Biochemist: This site on the zinc-ribbon 15 domain-containing protein from Parvimonas mixes exposed strand backbone, greasy aromatic rings and positive charges. How does a 64-residue minibinder satisfy all three?

The target is: MIIFYGSKVRSKKIGETKEECRCDHCNNTSIWTLYNDKRWFTLFFIPIFPFSSKKFLACPVCGWGIKVDDKNSDKIVPLVKLYDK

The starting binder is: DDDYEDEYHAYDPDIEKYGYTKDEMRMDDGSILIAEVYKKDGKIIIDLTYKKKNKEYYYTIILN

The two are predicted to dock like this:
Amino acid sequence: MIIFYGSKVRSKKIGETKEECRCDHCNNTSIWTLYNDKRWFTLFFIPIFPFSSKKFLACPVCGWGIKVDDKNSDKIVPLVKLYDK
Amino acid sequence: DDDYEDEYHAYDPDIEKYGYTKDEMRMDDGSILIAEVYKKDGKIIIDLTYKKKNKEYYYTIILN
Repeated sequence: MIIFYGSKVRSKKIGETKEECRCDHCNNTSIWTLYNDKRWFTLFFIPIFPFSSKKFLACPVCGWGIKVDDKNSDKIVPLVKLYDK
Repeated sequence: DDDYEDEYHAYDPDIEKYGYTKDEMRMDDGSILIAEVYKKDGKIIIDLTYKKKNKEYYYTIILN
């Protein structure tokens, strides 16, 4: 029996900016989306458990964005409202 | 570059019957998931090592 294993990234929208932000990449002004991307270990192509997570804030027009990490979280979190749940 | 790509690997015990596979799945935050798959005592063993910063976490999955 062949064992298939690996990882798969699942992205979820978890929030948005409270105010419109100007994108330096495309020059559009819009409400940006906060994503939570989880990497799942897969067995037979089935996600079994998540082992890595990252958040990024992205312009909805061009997709350019910034990774949210410990260095910038204090500046980004106040600008964002999280969706319920 | 590996942090957003899906990873797909296979272990075939008929090809790998005297060995094992080892794959590293690296993330952009520097963390690493290592998967080692091998056969022992008629069972397939999947040993996972997750390394993040100064910590390591170990998981084992046994398939009969």

Structural biologist: Every structure and outcome here is computed, and none is confirmed by experiment. At the start, binder strand 1 pairs with the backbone of target I3, Y5 and S7. The other strands cover target Y5, F41, L43, F49 and F51, while acidic loops reach target K54 and K67.

Biochemist: What does D to T at position 6 do, in the binder's opening loop?

Structural biologist: Computed binding stays about level, so the start remains the running best. Threonine still rests against target K8 but loses the hydrogen bond to the target V9 backbone. Binder D3 trades its salt bridge from target K54 to K8, so the loop may compensate by shifting.

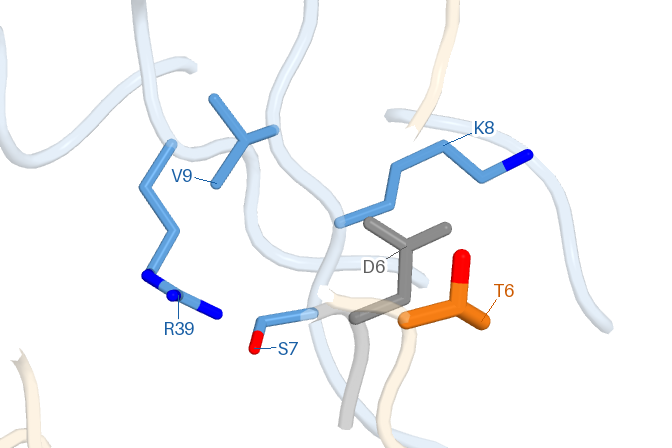
D to T at position 6, with the old side chain gray, the new one orange, and target S7, K8, V9 and R39 blue. Only one of the repeated predictions is pictured each time, with dashes for its possible hydrogen bonds; only those that persist from model to model count as bonds in the text.

Biochemist: What about D to A at position 2, D to S at 6, A to L at 10 and D to L at 23?

Structural biologist: Computed binding goes down sharply, and the variant cannot be placed reliably. Leucine cannot make the hydrogen bond from binder D23, on strand 2, to target Y5, and at position 10 it might crowd target F4. Neither explanation is isolated.

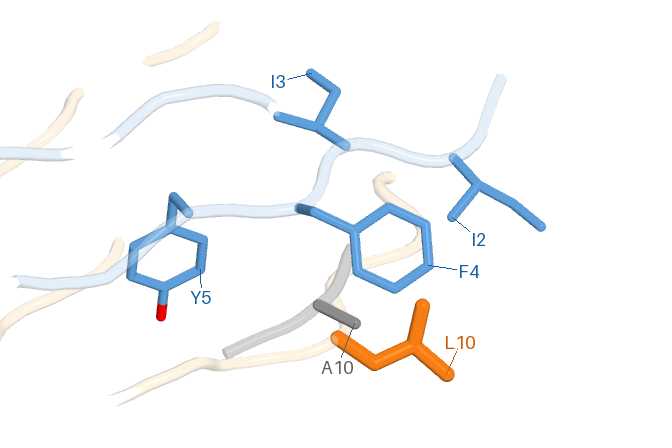
A to L at position 10, with target I2, I3, F4 and Y5.

Biochemist: And D to E at position 2, D to E at 6, A to P at 10 and M to G at 27?

Structural biologist: Computed binding goes far down, with no dependable model of the complex. Proline plausibly distorts the pairing strand, and glycine removes the side chain that lies against target R39, but any of the swaps could contribute.

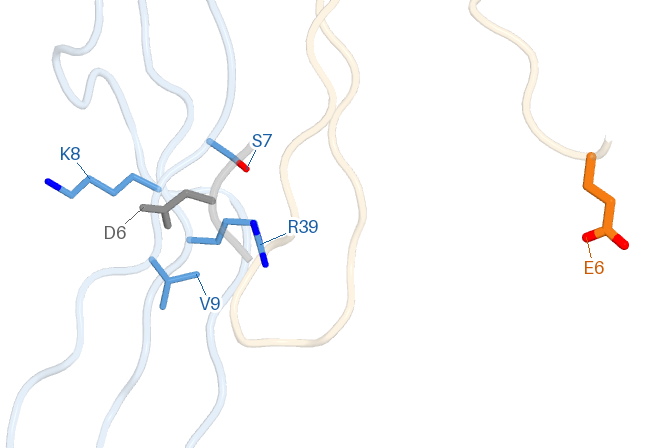
D to E at position 6, with the variant laid onto the earlier pose beside target S7, K8, V9 and R39.

Biochemist: How does D to I at loop position 28 fare?

Structural biologist: There is little change in computed binding, and the swap is not kept. Aspartate forms salt bridges with target K54 and K67, whereas isoleucine finds no lasting partner. Those bridges may gain little more than it costs to strip water from their charges.

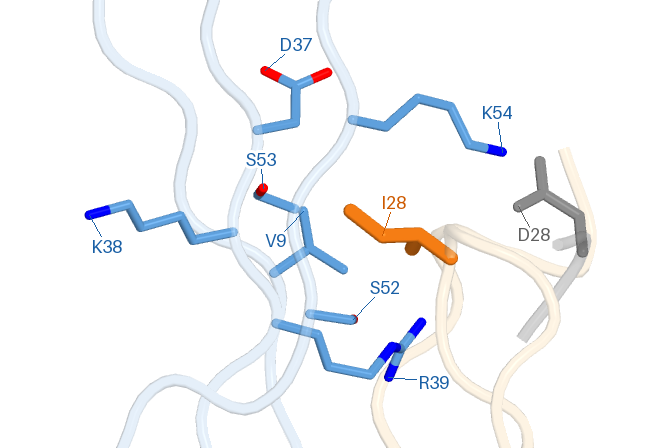
D to I at position 28, with the old binder laid onto the new pose near target R39, S52, S53 and K54.

Biochemist: What about D to G at position 1?

Structural biologist: Computed binding goes up, making this the running best. Neither residue holds a steady contact, so the effect looks indirect. Binder E7 gains a salt bridge with target R39, while binder Y4 lets go of target D37. A flexible, less acidic tip may let the loop settle differently.

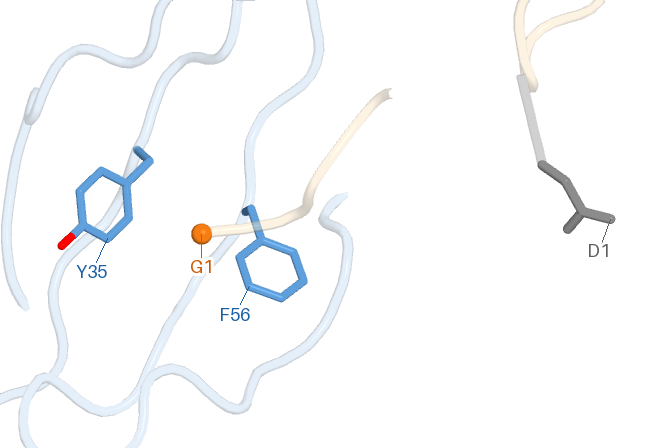
D to G at position 1, with the old binder laid onto the new pose near target Y35 and F56.

Biochemist: Then D to E at position 6, E to W at 7, M to Q at 25 and L to E at 63?

Structural biologist: That sends computed binding steeply down and leaves the binder's placement uncertain. Tryptophan cannot keep the salt bridge to target R39, glutamine puts a polar group by target G6, and glutamate brings charge to a greasy contact with target I3. The blame cannot be divided among them.

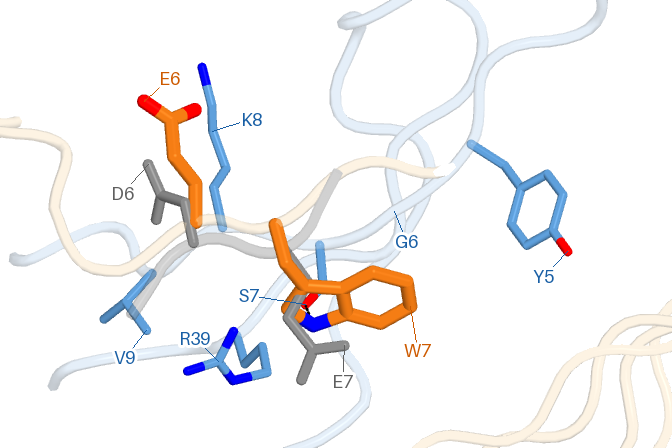
E to W at position 7 and D to E at position 6, with target Y5, G6, S7, K8, V9 and R39.

Biochemist: What happens with Y to F at position 50, on strand 4?

Structural biologist: Computed binding holds steady, and tyrosine stays. The ring still meets target F51, but the hydrogen bond to that residue's backbone disappears, as does the bridge from binder E7 to target R39. The hydroxyl seems dispensable here.

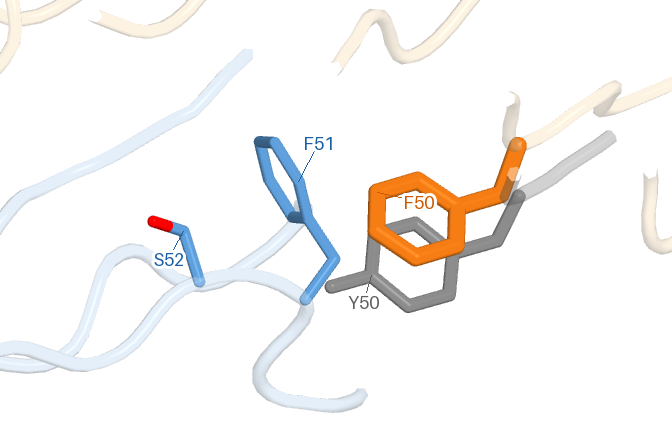
Y to F at position 50, with target F51 and S52.

Biochemist: And D to L at position 2?

Structural biologist: Computed binding is about the same, so the running best stands. Aspartate only grazes target D37 and K54, and leucine only grazes target S11 and D37. The added grease apparently finds nowhere to bury itself.

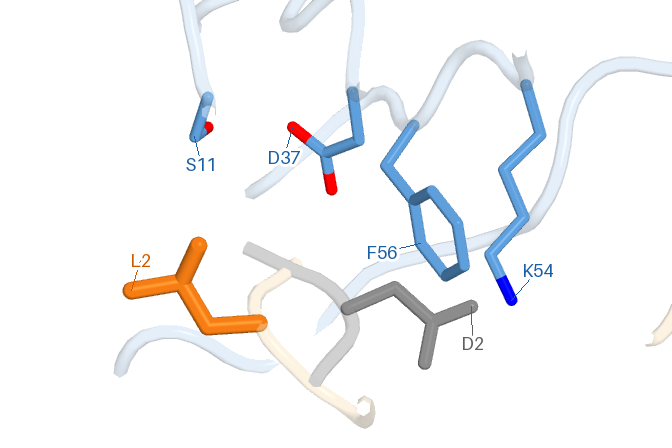
D to L at position 2, with target S11, D37, K54 and F56.

Biochemist: How about D to P at position 2?

Structural biologist: Computed binding goes up, and proline joins G1 in the running best. It replaces those glancing contacts by sitting against target V9. Since leucine also removes the charge without helping, proline's compact ring or restricted backbone is the likelier cause.

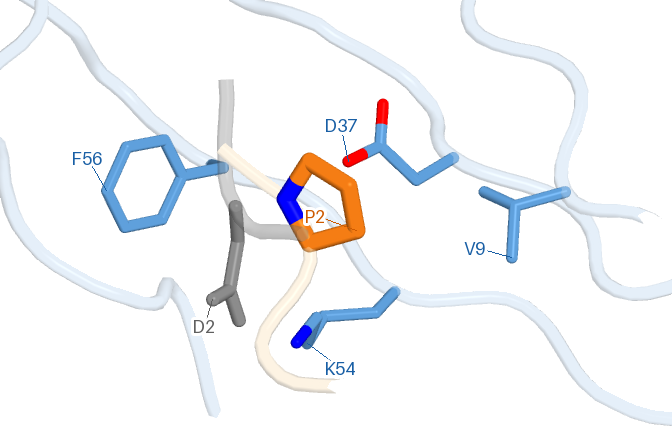
D to P at position 2, with target V9, D37, K54 and F56.

Biochemist: What does H to F at position 9 do, within strand 1?

Structural biologist: It takes computed binding up and is carried forward. Phenylalanine keeps histidine's backbone pairing and side-chain contact with target Y5 and also reaches target G6. Glycine leaves the strand's surface open, which probably suits a larger nonpolar ring. Binder E7 also gains a hydrogen bond to target S7.

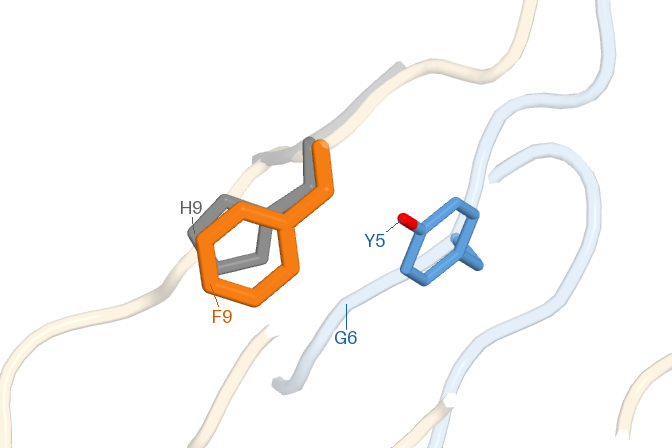
H to F at position 9, with target Y5 and G6.

Biochemist: What of F to M at position 9, D to I at 23, M to I at 27 and L to V at 33?

Structural biologist: Computed binding goes down a long way, and no trustworthy arrangement emerges. The variant gives up the ring over target Y5 and G6 and the aspartate that bonds to target Y5. It also shortens the reach of side chains meeting target F41, F51 and S52. Several losses may add together.

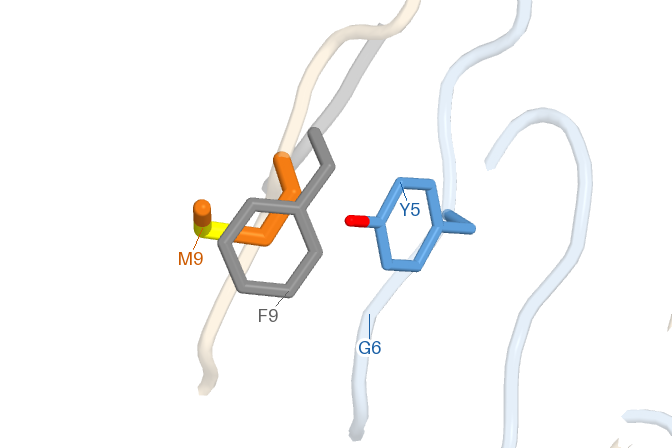
F to M at position 9, with target Y5 and G6.

Biochemist: And G to I at position 1, D to A at 3, E to K at 7 and D to E at 23?

Structural biologist: Computed binding goes down heavily. The isoleucine gains contacts with target Y35 and G63, but binder positions 3 and 7 lose their salt bridges to target K54 and R39. Lysine keeps the backbone pairing with target S7, though its charge may repel R39. Glutamate at 23 still touches target Y5 but lacks the hydrogen bond. These polar losses plausibly outweigh the gains.

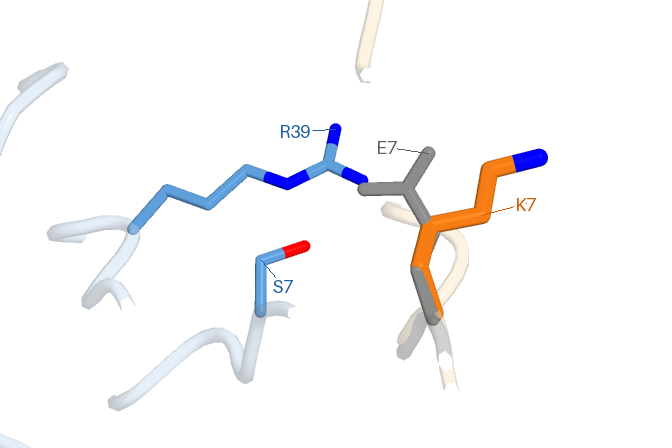
E to K at position 7, with target S7 and R39.

Biochemist: What about E to P at position 5, A to V at 10, M to E at 27 and Y to W at 50?

Structural biologist: Computed binding goes up, and all four enter the running best. Glutamate at 27 keeps methionine's contacts with target F51 and S52 and adds salt bridges to target R39 and K54, which seems apt where aromatic and basic surfaces meet. Tyrosine at 50 only brushes target F51 by this stage, whereas tryptophan lies against F49 and F51 and hydrogen-bonds to the F51 backbone.

Proline's backbone accepts a hydrogen bond from target R39, and valine keeps alanine's contact with target F4. Elsewhere, binder G1 pairs with target G63, and binder D3 loses its bridge to target K54. No single swap can take the credit.

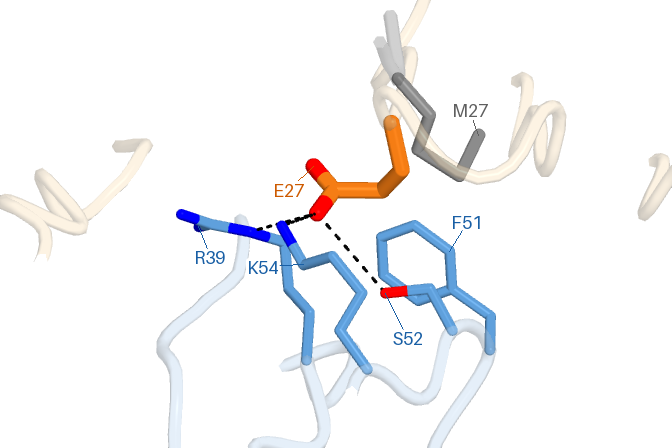
M to E at position 27, with target R39, F51, S52 and K54.

Biochemist: How does Y to F at position 11 fare, on strand 1?

Structural biologist: Computed binding hardly moves, so tyrosine remains. Both residues pair with the backbone of target I3 and lean against it, suggesting the hydroxyl adds little.

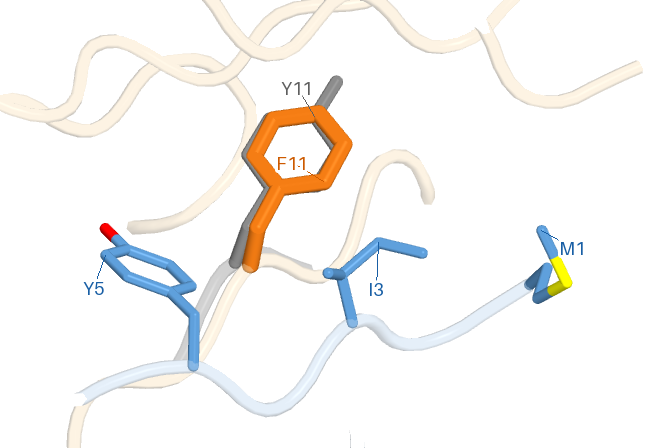
Y to F at position 11, with target M1, I3 and Y5.

Biochemist: And M to F at position 25, on strand 2?

Structural biologist: Computed binding goes down, so methionine stays. It fits among target G6, F41 and F51, while phenylalanine loses F41 and picks up S7. Binder F9 also loses target G6, and binder E27 loses its bridge to target K54. A rigid ring may displace neighbors that a flexible chain accommodates.

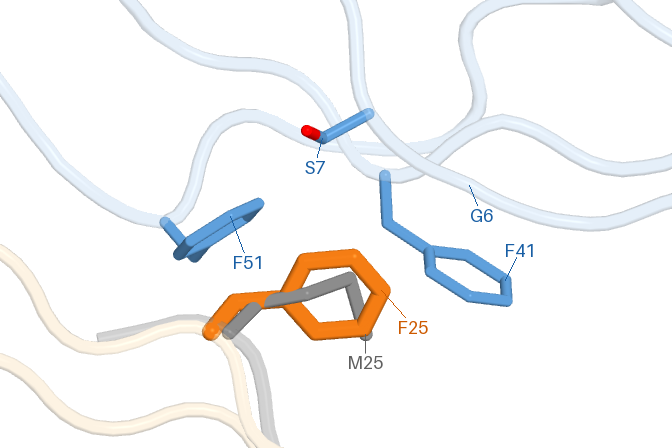
M to F at position 25, with target G6, S7, F41 and F51.

Biochemist: What does I to L at position 61 do, on strand 5?

Structural biologist: It leaves computed binding roughly unchanged and is not kept. Isoleucine's contact with target L43 gives way to light touches on F41 and L43, so the exact branching seems unimportant.

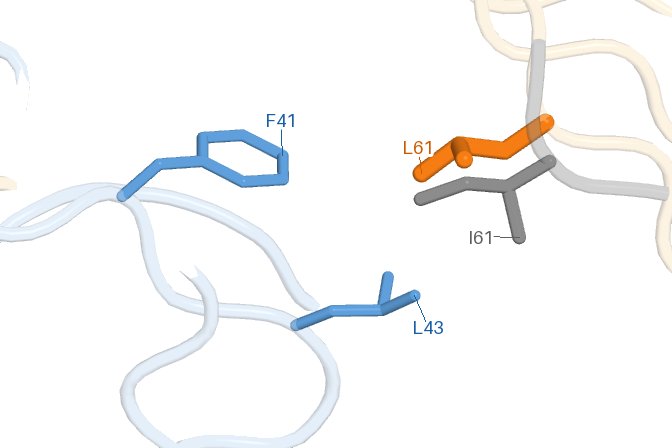
I to L at position 61, with target F41 and L43.

Biochemist: And D to G at position 12, in the loop after strand 1?

Structural biologist: Computed binding is much the same, and aspartate stays. Glycine gives up the contact with target I2 and merely skims target M1, which suggests that contact contributes little.

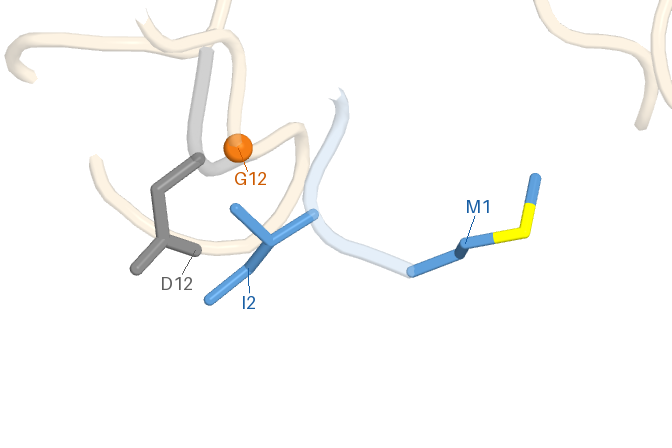
D to G at position 12, with target M1 and I2.

Biochemist: Which design comes out best overall?

Structural biologist: The one carrying G1, P2, P5, F9, V10, E27 and W50. Its computed binding is far above the start's, and its interface is predicted with confidence.

Its sequence is: GPDYPDEYFVYDPDIEKYGYTKDEMREDDGSILIAEVYKKDGKIIIDLTWKKKNKEYYYTIILN

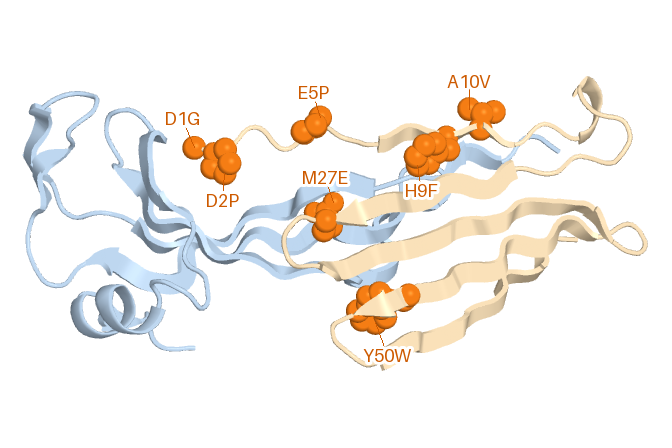
The whole final complex, with the target pale blue, the binder pale orange, and side chains that differ from the start as orange spheres.

Biochemist: So what does this target want from a binder?

Structural biologist: The predictions favor a strand whose positions 7, 9 and 11 pair with target S7, Y5 and I3, with phenylalanine at 9 covering target Y5 and G6. In the best model, binder M25, L33, L48 and W50 form a hydrophobic face over target F41, F49 and F51, and acidic E7 and E27 meet the positive patch of target R39 and K54. The support for E27 and W50 comes only from a combined swap. At the binder's tip, glycine followed by proline is favored over two aspartates.

The predictions disfavor phenylalanine in place of flexible methionine at 25. With less certainty, because these swaps come in groups, they argue against proline at 10, lysine or tryptophan at 7, charge at 63, and replacing binder D23, which hydrogen-bonds to target Y5. The single swaps at 6, 11, 12, 28 and 61 make little predicted difference, so those positions appear to allow some latitude.